The target is a group-specific protein from Bacillales.

Target sequence: MITFEIDQNLLEEQVSKELSKRLEAIEHRVTFWDTKELCKQTNMSLNFIKETFFYDPRFPKYRVGTKWLFPAKECEQFLITWLKEQSRG

Starting nanobody (VHH), numbered sequentially along the chain: DVQLVESGGGLVQPGGSLRLSCVASGFTFSDYFMGWVRQAPGKGLEWVSEIMDEDFITYADSVKGRFAISRDNAKNTLYLQMNRLKPEDTAVYYCARGEPYKPGFDYAGQGTQVTVSS

All structures and outcomes here are computed predictions, not measurements, and real binding may differ.

The first mutant swaps the binder's Asp31 to Gln, Met52 to Ile and Tyr59 to Leu, and it ranks lower than the starting design. Originally, Met52 lies against the target's Arg63 and Trp68, while the backbones of Asp31 and Tyr59 hydrogen-bond to target Arg63 and Asn47, respectively. Branched isoleucine may fit less easily than flexible methionine, but the mutant cannot be placed reliably on the target, so the cause stays open. The starting design remains the parent sequence.

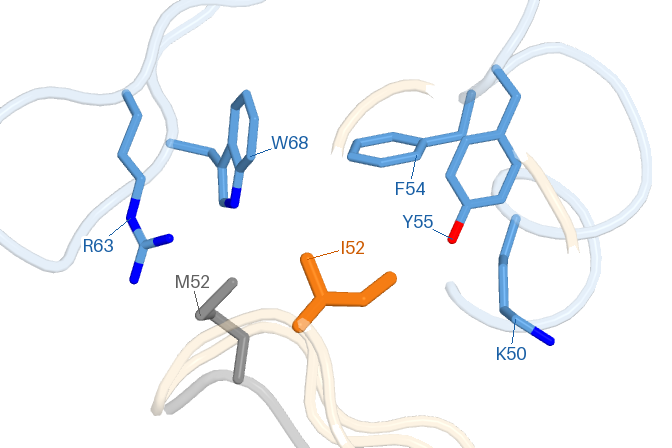
Met52 to Ile, with the old side chain in gray, the new one in orange, and target Lys50, Phe54, Arg63 and Trp68 in blue. Throughout, dashed lines are the polar contacts of just the one model drawn; the description keeps to bonds found in a majority of the models.

Swapping the binder's Lys102 to Pro is predicted to impair binding severely. The lysine only grazes target Tyr55, so lost contact hardly explains why the mutant has no dependable binding position. Proline restricts the backbone and lacks an amide hydrogen, so it may distort the loop that brings binder Pro100 and Tyr101 against target Trp68.

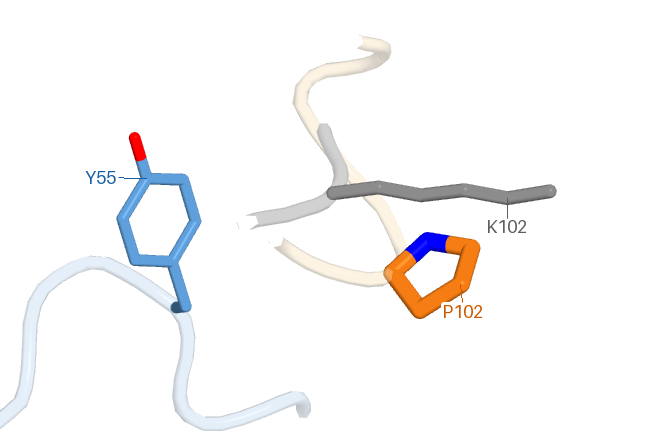
Lys102 to Pro, beside target Tyr55.

With the binder's Asp55 to Gly, computed binding goes down. The aspartate rests against target Lys36 and forms salt bridges, pairings of opposite charges, with both that lysine and target Lys67. Glycine has no side chain to do either job. That loss is a plausible cause, although the mutant complex is too uncertain to confirm it.

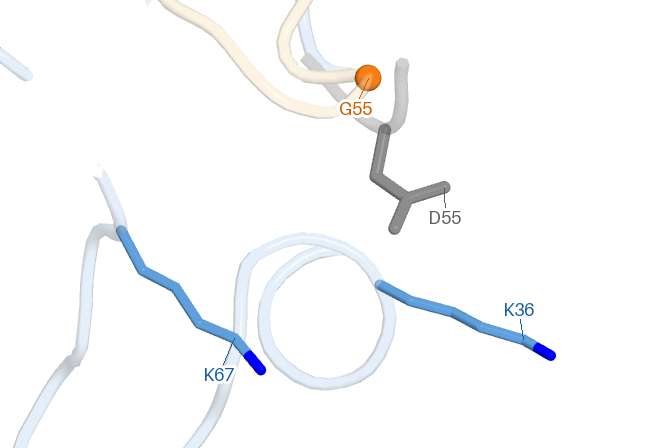
Asp55 to Gly, with target Lys36 and Lys67.

Changing the binder's Asp55 to Trp, Phe56 to Tyr and Thr58 to His gives a much poorer predicted binder. In the parent sequence, Phe56 nestles among target Thr35, Leu46, Lys50, Phe54 and Trp68, and Thr58 meets target Leu46 and Asn47. All three replacements are larger, and tryptophan cannot keep the salt bridges of Asp55. Crowding and lost charge could both contribute, but no trustworthy arrangement emerges.

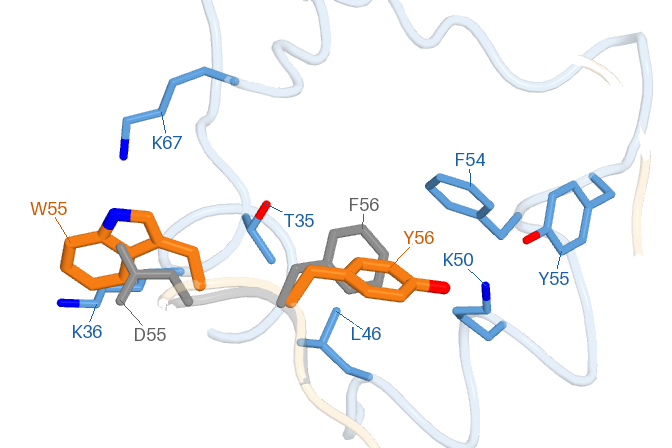
Asp55 to Trp and Phe56 to Tyr, overlaid on the parent's pose, near target Lys36, Leu46, Phe54 and Lys67.

The next mutant combines Asp53 to His, Tyr101 to Leu and Pro103 to Tyr in the binder, and the predicted effect is negative. Tyr101 had pressed against target Trp68 and hydrogen-bonded to the backbone of target Arg63. Pro103 had leaned on target Tyr55, while Asp53 merely brushed target Thr66. Leucine offers neither tyrosine's ring nor its hydroxyl, which may matter, though the new contacts cannot be read with confidence.

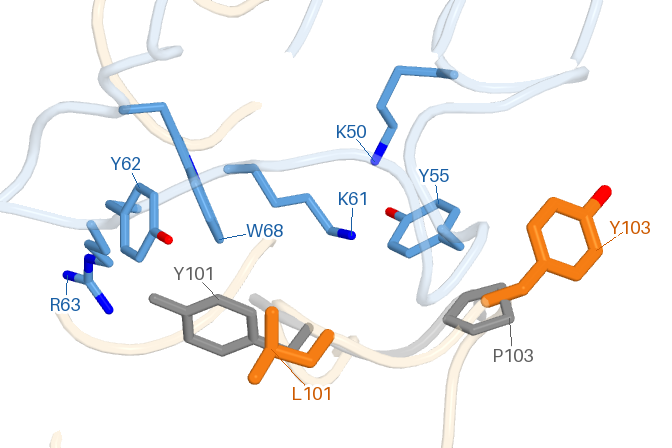
Tyr101 to Leu and Pro103 to Tyr, with target Tyr55, Lys61, Arg63 and Trp68.

Together, the binder swaps Phe33 to Tyr, Tyr59 to Phe and Pro103 to Arg are predicted to improve binding. The swapped positions do not show why. Residue 33 gives up its packing against target Phe54 and Trp68, Phe59 keeps the backbone bond to target Asn47, and Arg103 takes over proline's contact with target Tyr55. The benefit may be indirect, since binder Glu50 now lies against target Lys50 and binder Asp53 gains a salt bridge with target Lys67. All three swaps enter the parent sequence.

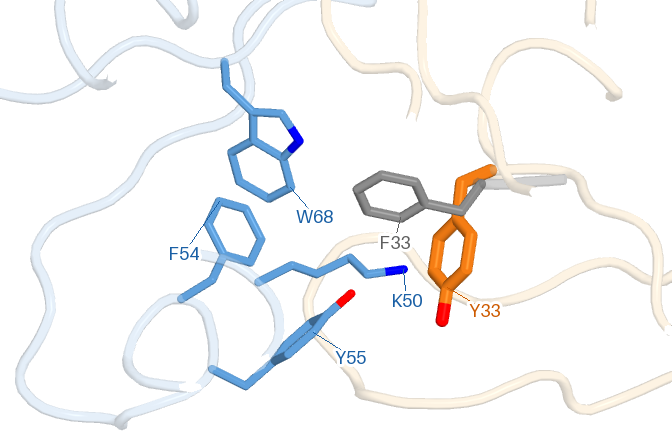
Phe33 to Tyr, among target Lys50, Phe54, Tyr55 and Trp68.

On this new parent, the binder's Ser30 to Leu, Phe56 to Trp and Thr58 to Asn give a mutant that ranks lower. Leu30 adds contact with target Thr66, and Trp56 covers much the same patch as phenylalanine. Asn58, however, trades threonine's hydrogen bond to target Lys50 for one to target Asn47. Binder Asp53 also loses its salt bridge, and binder Asp55 comes near the like-charged target Asp34. These costs may outweigh a new salt bridge between binder Arg103 and target Glu51.

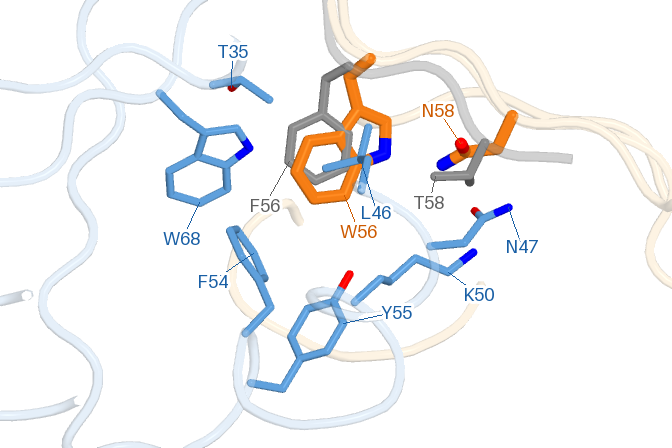
Phe56 to Trp and Thr58 to Asn, with target Leu46, Asn47, Lys50, Phe54 and Trp68.

With the single binder swap Asp53 to Gly, computed binding goes up. The aspartate's salt bridge to target Lys67 disappears, and glycine only skims target Thr66 and Trp68. Other binder residues rearrange: Tyr33 settles against target Trp68, and Met52 shifts its packing from that tryptophan to target Lys50 and Phe54. Glycine's small size and backbone freedom probably let the loop seat better, which can be worth more than a salt bridge. Gly53 is carried forward.

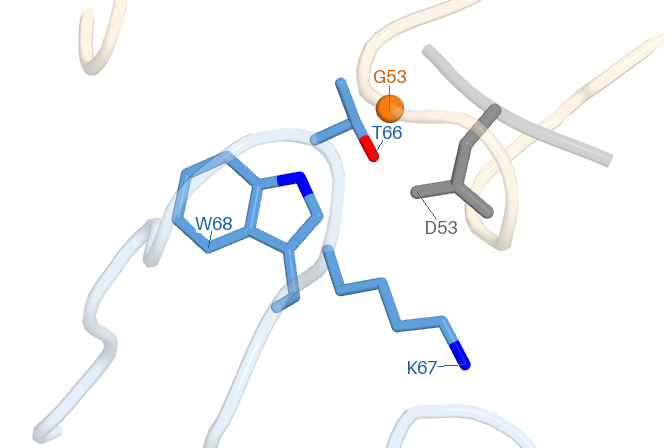
Asp53 to Gly, next to target Thr66, Lys67 and Trp68.

The binder swaps Tyr33 to Leu, Met52 to Asp and Arg103 to Trp have a strongly negative predicted effect. Each old residue touched a target aromatic ring: Trp68, Phe54 and Tyr55, respectively. A short, charged aspartate seems a poor substitute for methionine against a nonpolar ring, because burying a charge means stripping away its water. With no reliable complex to inspect, the other swaps remain suspects too.

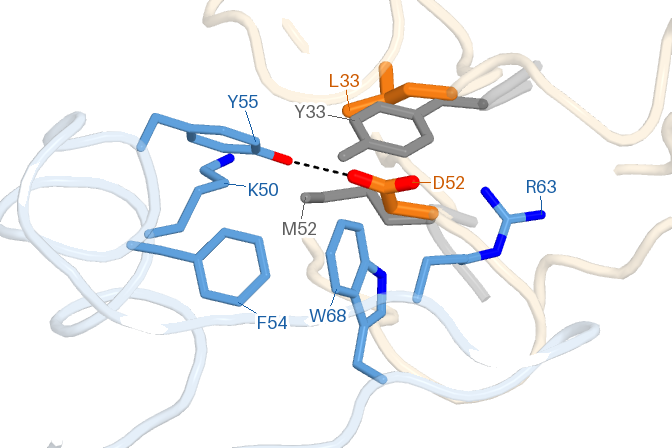
Met52 to Asp and Tyr33 to Leu, with target Lys50, Phe54, Tyr55 and Trp68.

A mutant carrying Asp31 to Ile, Phe56 to Trp and Lys102 to Gln is a poorer predicted binder. Binder residue 31 loses its backbone bond to target Arg63, while residue 102 stays peripheral. Trp56 keeps phenylalanine's partners and also reaches target Ile49. Nearby, though, binder Glu54 loses a salt bridge to target Lys67, and binder Asp55 loses a hydrogen bond to the backbone of target Trp68. The larger ring may gain its contact by displacing its neighbors.

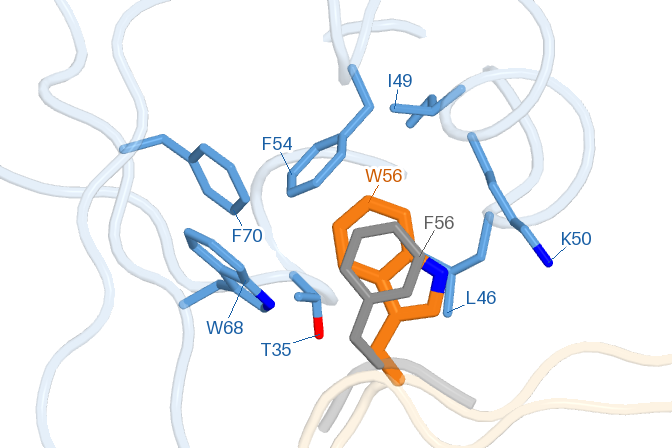
Phe56 to Trp, surrounded by target Thr35, Leu46, Ile49, Phe54 and Trp68.

When the binder's Phe56 to Met is the only swap, computed binding goes down sharply. Methionine still reaches target Leu46, Lys50, Phe54 and Trp68, but misses Thr35. Binder Met52 also loses its packing and its backbone bond to target Trp68. A flat, rigid ring seems to support this loop in a way that a flexible hydrophobic chain cannot.

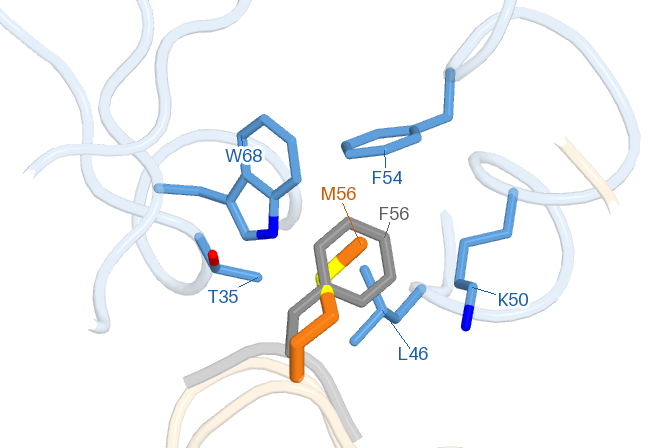
Phe56 to Met, with target Thr35, Leu46, Lys50, Phe54 and Trp68.

Swapping the binder's Thr58 to Val, Tyr101 to Phe and Arg103 to Leu is predicted to impair binding greatly. Each position keeps its packing partners but loses a hydrogen bond: residue 58 to target Lys50, residue 101 to the backbone of target Arg63, and residue 103 to the backbone of target Lys50. The lost polar contacts are a possible cause, but this mutant cannot say which of them matter.

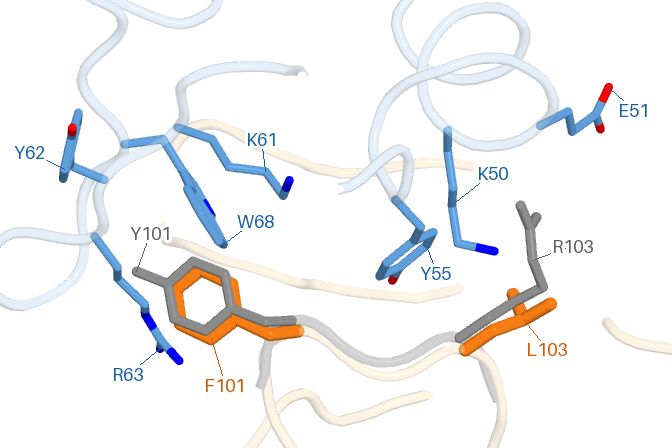
Tyr101 to Phe and Arg103 to Leu, near target Lys50, Tyr55, Lys61, Arg63 and Trp68.

Another mutant pairs Thr58 to Val and Tyr101 to Phe with Tyr33 to Glu, and it ranks far higher. Binder residue 33 exchanges contact with target Trp68 for a salt bridge to target Arg63, and binder Arg71 no longer sits close to that positive charge. Val58 keeps threonine's packing, while Phe101 lies against target Lys61, Trp68 and now Arg63.

The hydroxyls at binder positions 58 and 101 are therefore dispensable here. Comparison with the previous mutant suggests that gaining Glu33, keeping Arg103, or both make the difference, though neither is tested alone. All three swaps join the parent sequence.

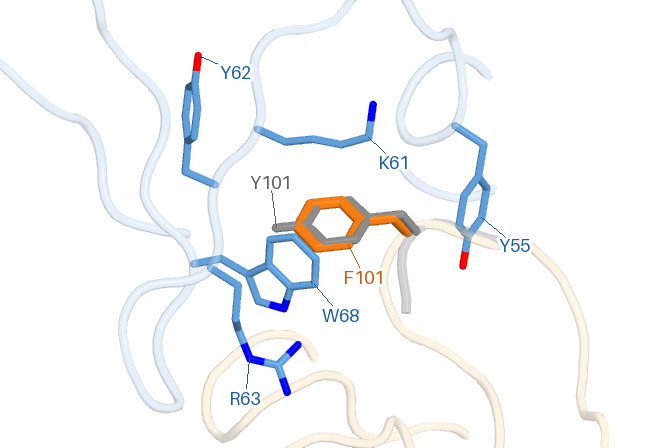
Tyr101 to Phe, with target Tyr55, Lys61, Arg63 and Trp68.

For the binder swaps Gly53 to Asp, Phe56 to Ile and Phe101 to Ile, the predicted effect is large and negative. This mutant undoes the helpful glycine and replaces two rings that touch target Trp68 with smaller, branched side chains. Its placement on the target is uncertain, but a stiffer loop and less packing surface could each account for the drop.

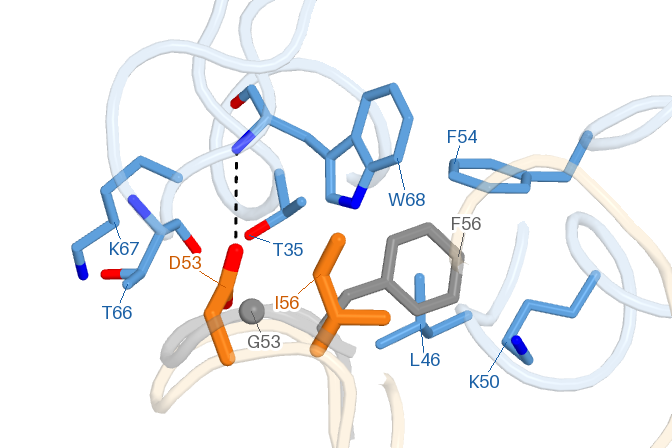
Phe56 to Ile and Gly53 to Asp, with target Leu46, Phe54, Thr66, Lys67 and Trp68.

The binder's Phe56 to Met is tried again on the current parent sequence, and computed binding goes down. Methionine holds on to target Leu46 and Phe54 but loses Thr35, Lys50 and Trp68. Seeing the same isolated swap fall short in two backgrounds strengthens the inference that this site needs phenylalanine's shape as well as its hydrophobicity.

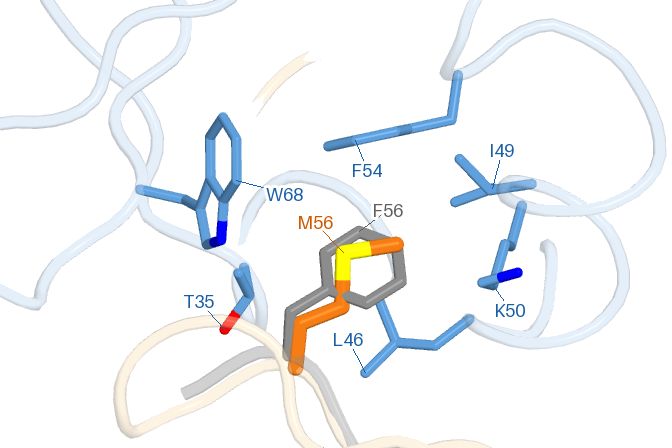
Phe56 to Met, among target Thr35, Leu46, Ile49, Lys50, Phe54 and Trp68.

Glu50 to Arg, Asp55 to Glu and Arg103 to Lys make a far poorer predicted binder. Reversing the charge at binder position 50 removes its salt bridge to target Lys50. Binder Glu55 retains the backbone bond to target Thr35 but loses aspartate's contacts with target Lys67 and the Trp68 backbone, perhaps because it is one carbon longer. Binder Lys103 still rests on target Tyr55. The charge reversal and the longer acid are both plausible causes.

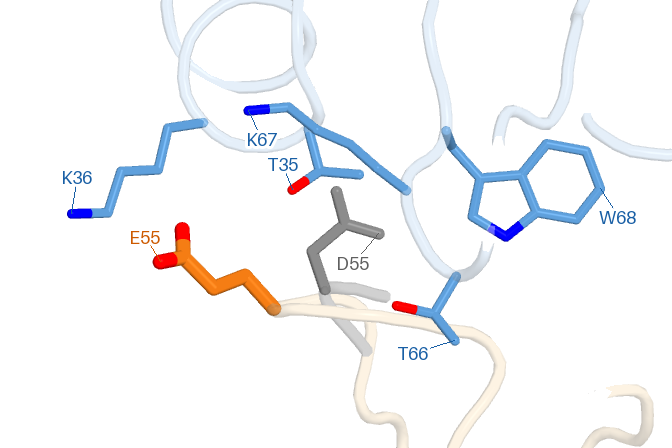
Asp55 to Glu, beside target Thr35, Lys36, Lys67 and Trp68.

With the binder's Ser30 to Leu, Met52 to Arg and Arg103 to Glu, the mutant ranks much lower. Met52 had fitted against target Lys50, Phe54 and Trp68, so arginine would bring a positive charge beside a lysine in largely nonpolar surroundings. Glu103 might be expected to ease the repulsion between Arg103 and target Lys50, but any such gain is not evident. No convincing complex is available to check either idea.

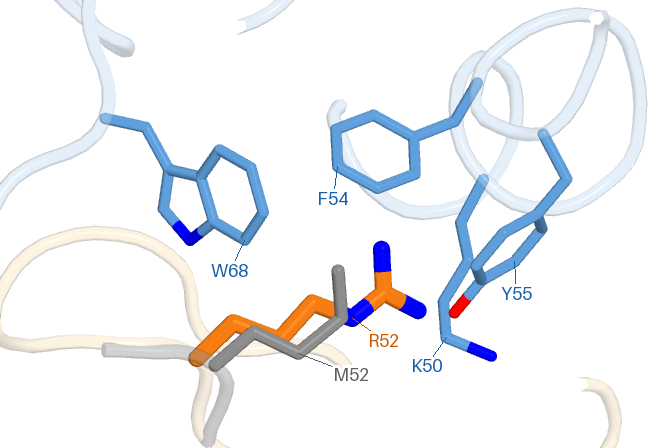
Met52 to Arg, overlaid on the parent's pose, with target Lys50, Phe54, Tyr55 and Trp68.

Combining the binder's Met52 to Phe, Phe56 to Met and Phe101 to Tyr is predicted to impair binding heavily. Phe52 leaves target Lys50 and Phe54 for Arg63, Thr66 and Lys67, and Met56 again misses target Thr35. Tyr101 regains its bond to the backbone of target Arg63. Meanwhile, binder Glu33 switches its salt bridge from target Arg63 to Lys50, and binder Glu54 loses its hydrogen bonds to target Thr66. The new contacts apparently do not repay this rearrangement.

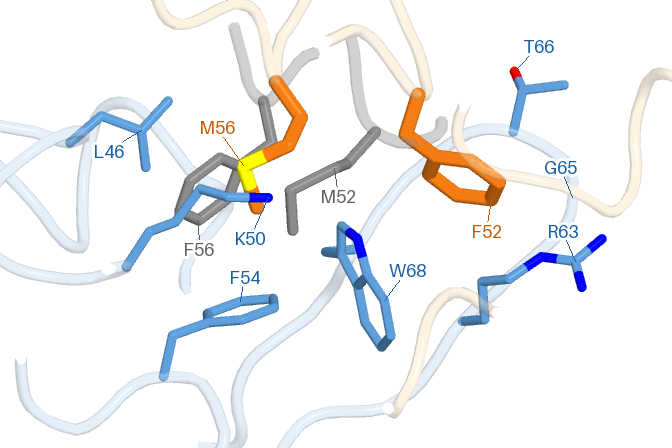
Phe56 to Met and Met52 to Phe, with target Leu46, Lys50, Phe54, Arg63, Thr66 and Trp68.

The best design overall carries Phe33 to Glu, Asp53 to Gly, Thr58 to Val, Tyr59 to Phe, Tyr101 to Phe and Pro103 to Arg. It ranks far higher than the start, and its interface is predicted with confidence.

Final sequence: DVQLVESGGGLVQPGGSLRLSCVASGFTFSDYEMGWVRQAPGKGLEWVSEIMGEDFIVFADSVKGRFAISRDNAKNTLYLQMNRLKPEDTAVYYCARGEPFKRGFDYAGQGTQVTVSS

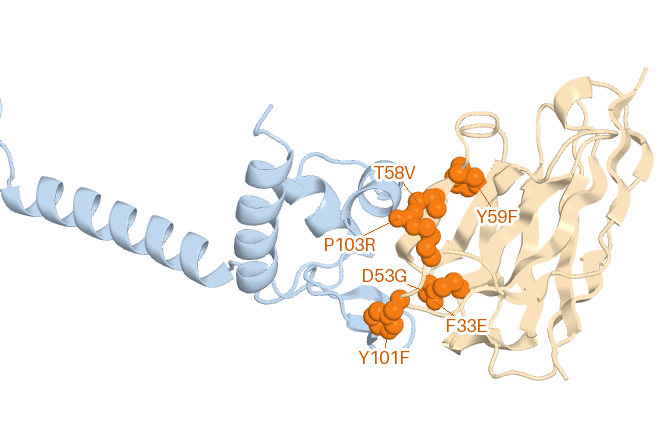
The whole final complex, with the target in pale blue, the binder in pale orange and the side chains that differ from the start as orange spheres.

The predictions favor a binder that covers the target's Leu46, Phe54 and Trp68 with well-fitted nonpolar side chains. The clearest preference is phenylalanine at binder position 56, where every mutant carrying a replacement ranks lower, although only methionine is tested alone. Around it, the favored binder has a flexible Met52, a compact Val58 and an aromatic ring at 101, with Gly53 probably helping the loop settle.

Around this core, the predictions favor acids facing the target's basic residues: binder Glu33 with target Arg63, binder Glu50 with target Lys50, and the short binder Asp55 beside target Lys67. The binder's backbone adds hydrogen bonds at positions 30, 52, 54, 55 and 59, and its Arg103 lies against target Tyr55. Many of these preferences come from combined swaps, so they are best read as a set that works together.

In the binder, single swaps argue against proline at 102, glycine at 55 and methionine at 56. More tentatively, the predictions disfavor a charge at 52, a positive residue at 50, extra bulk at 55 or 56, and loss of the ring at 101.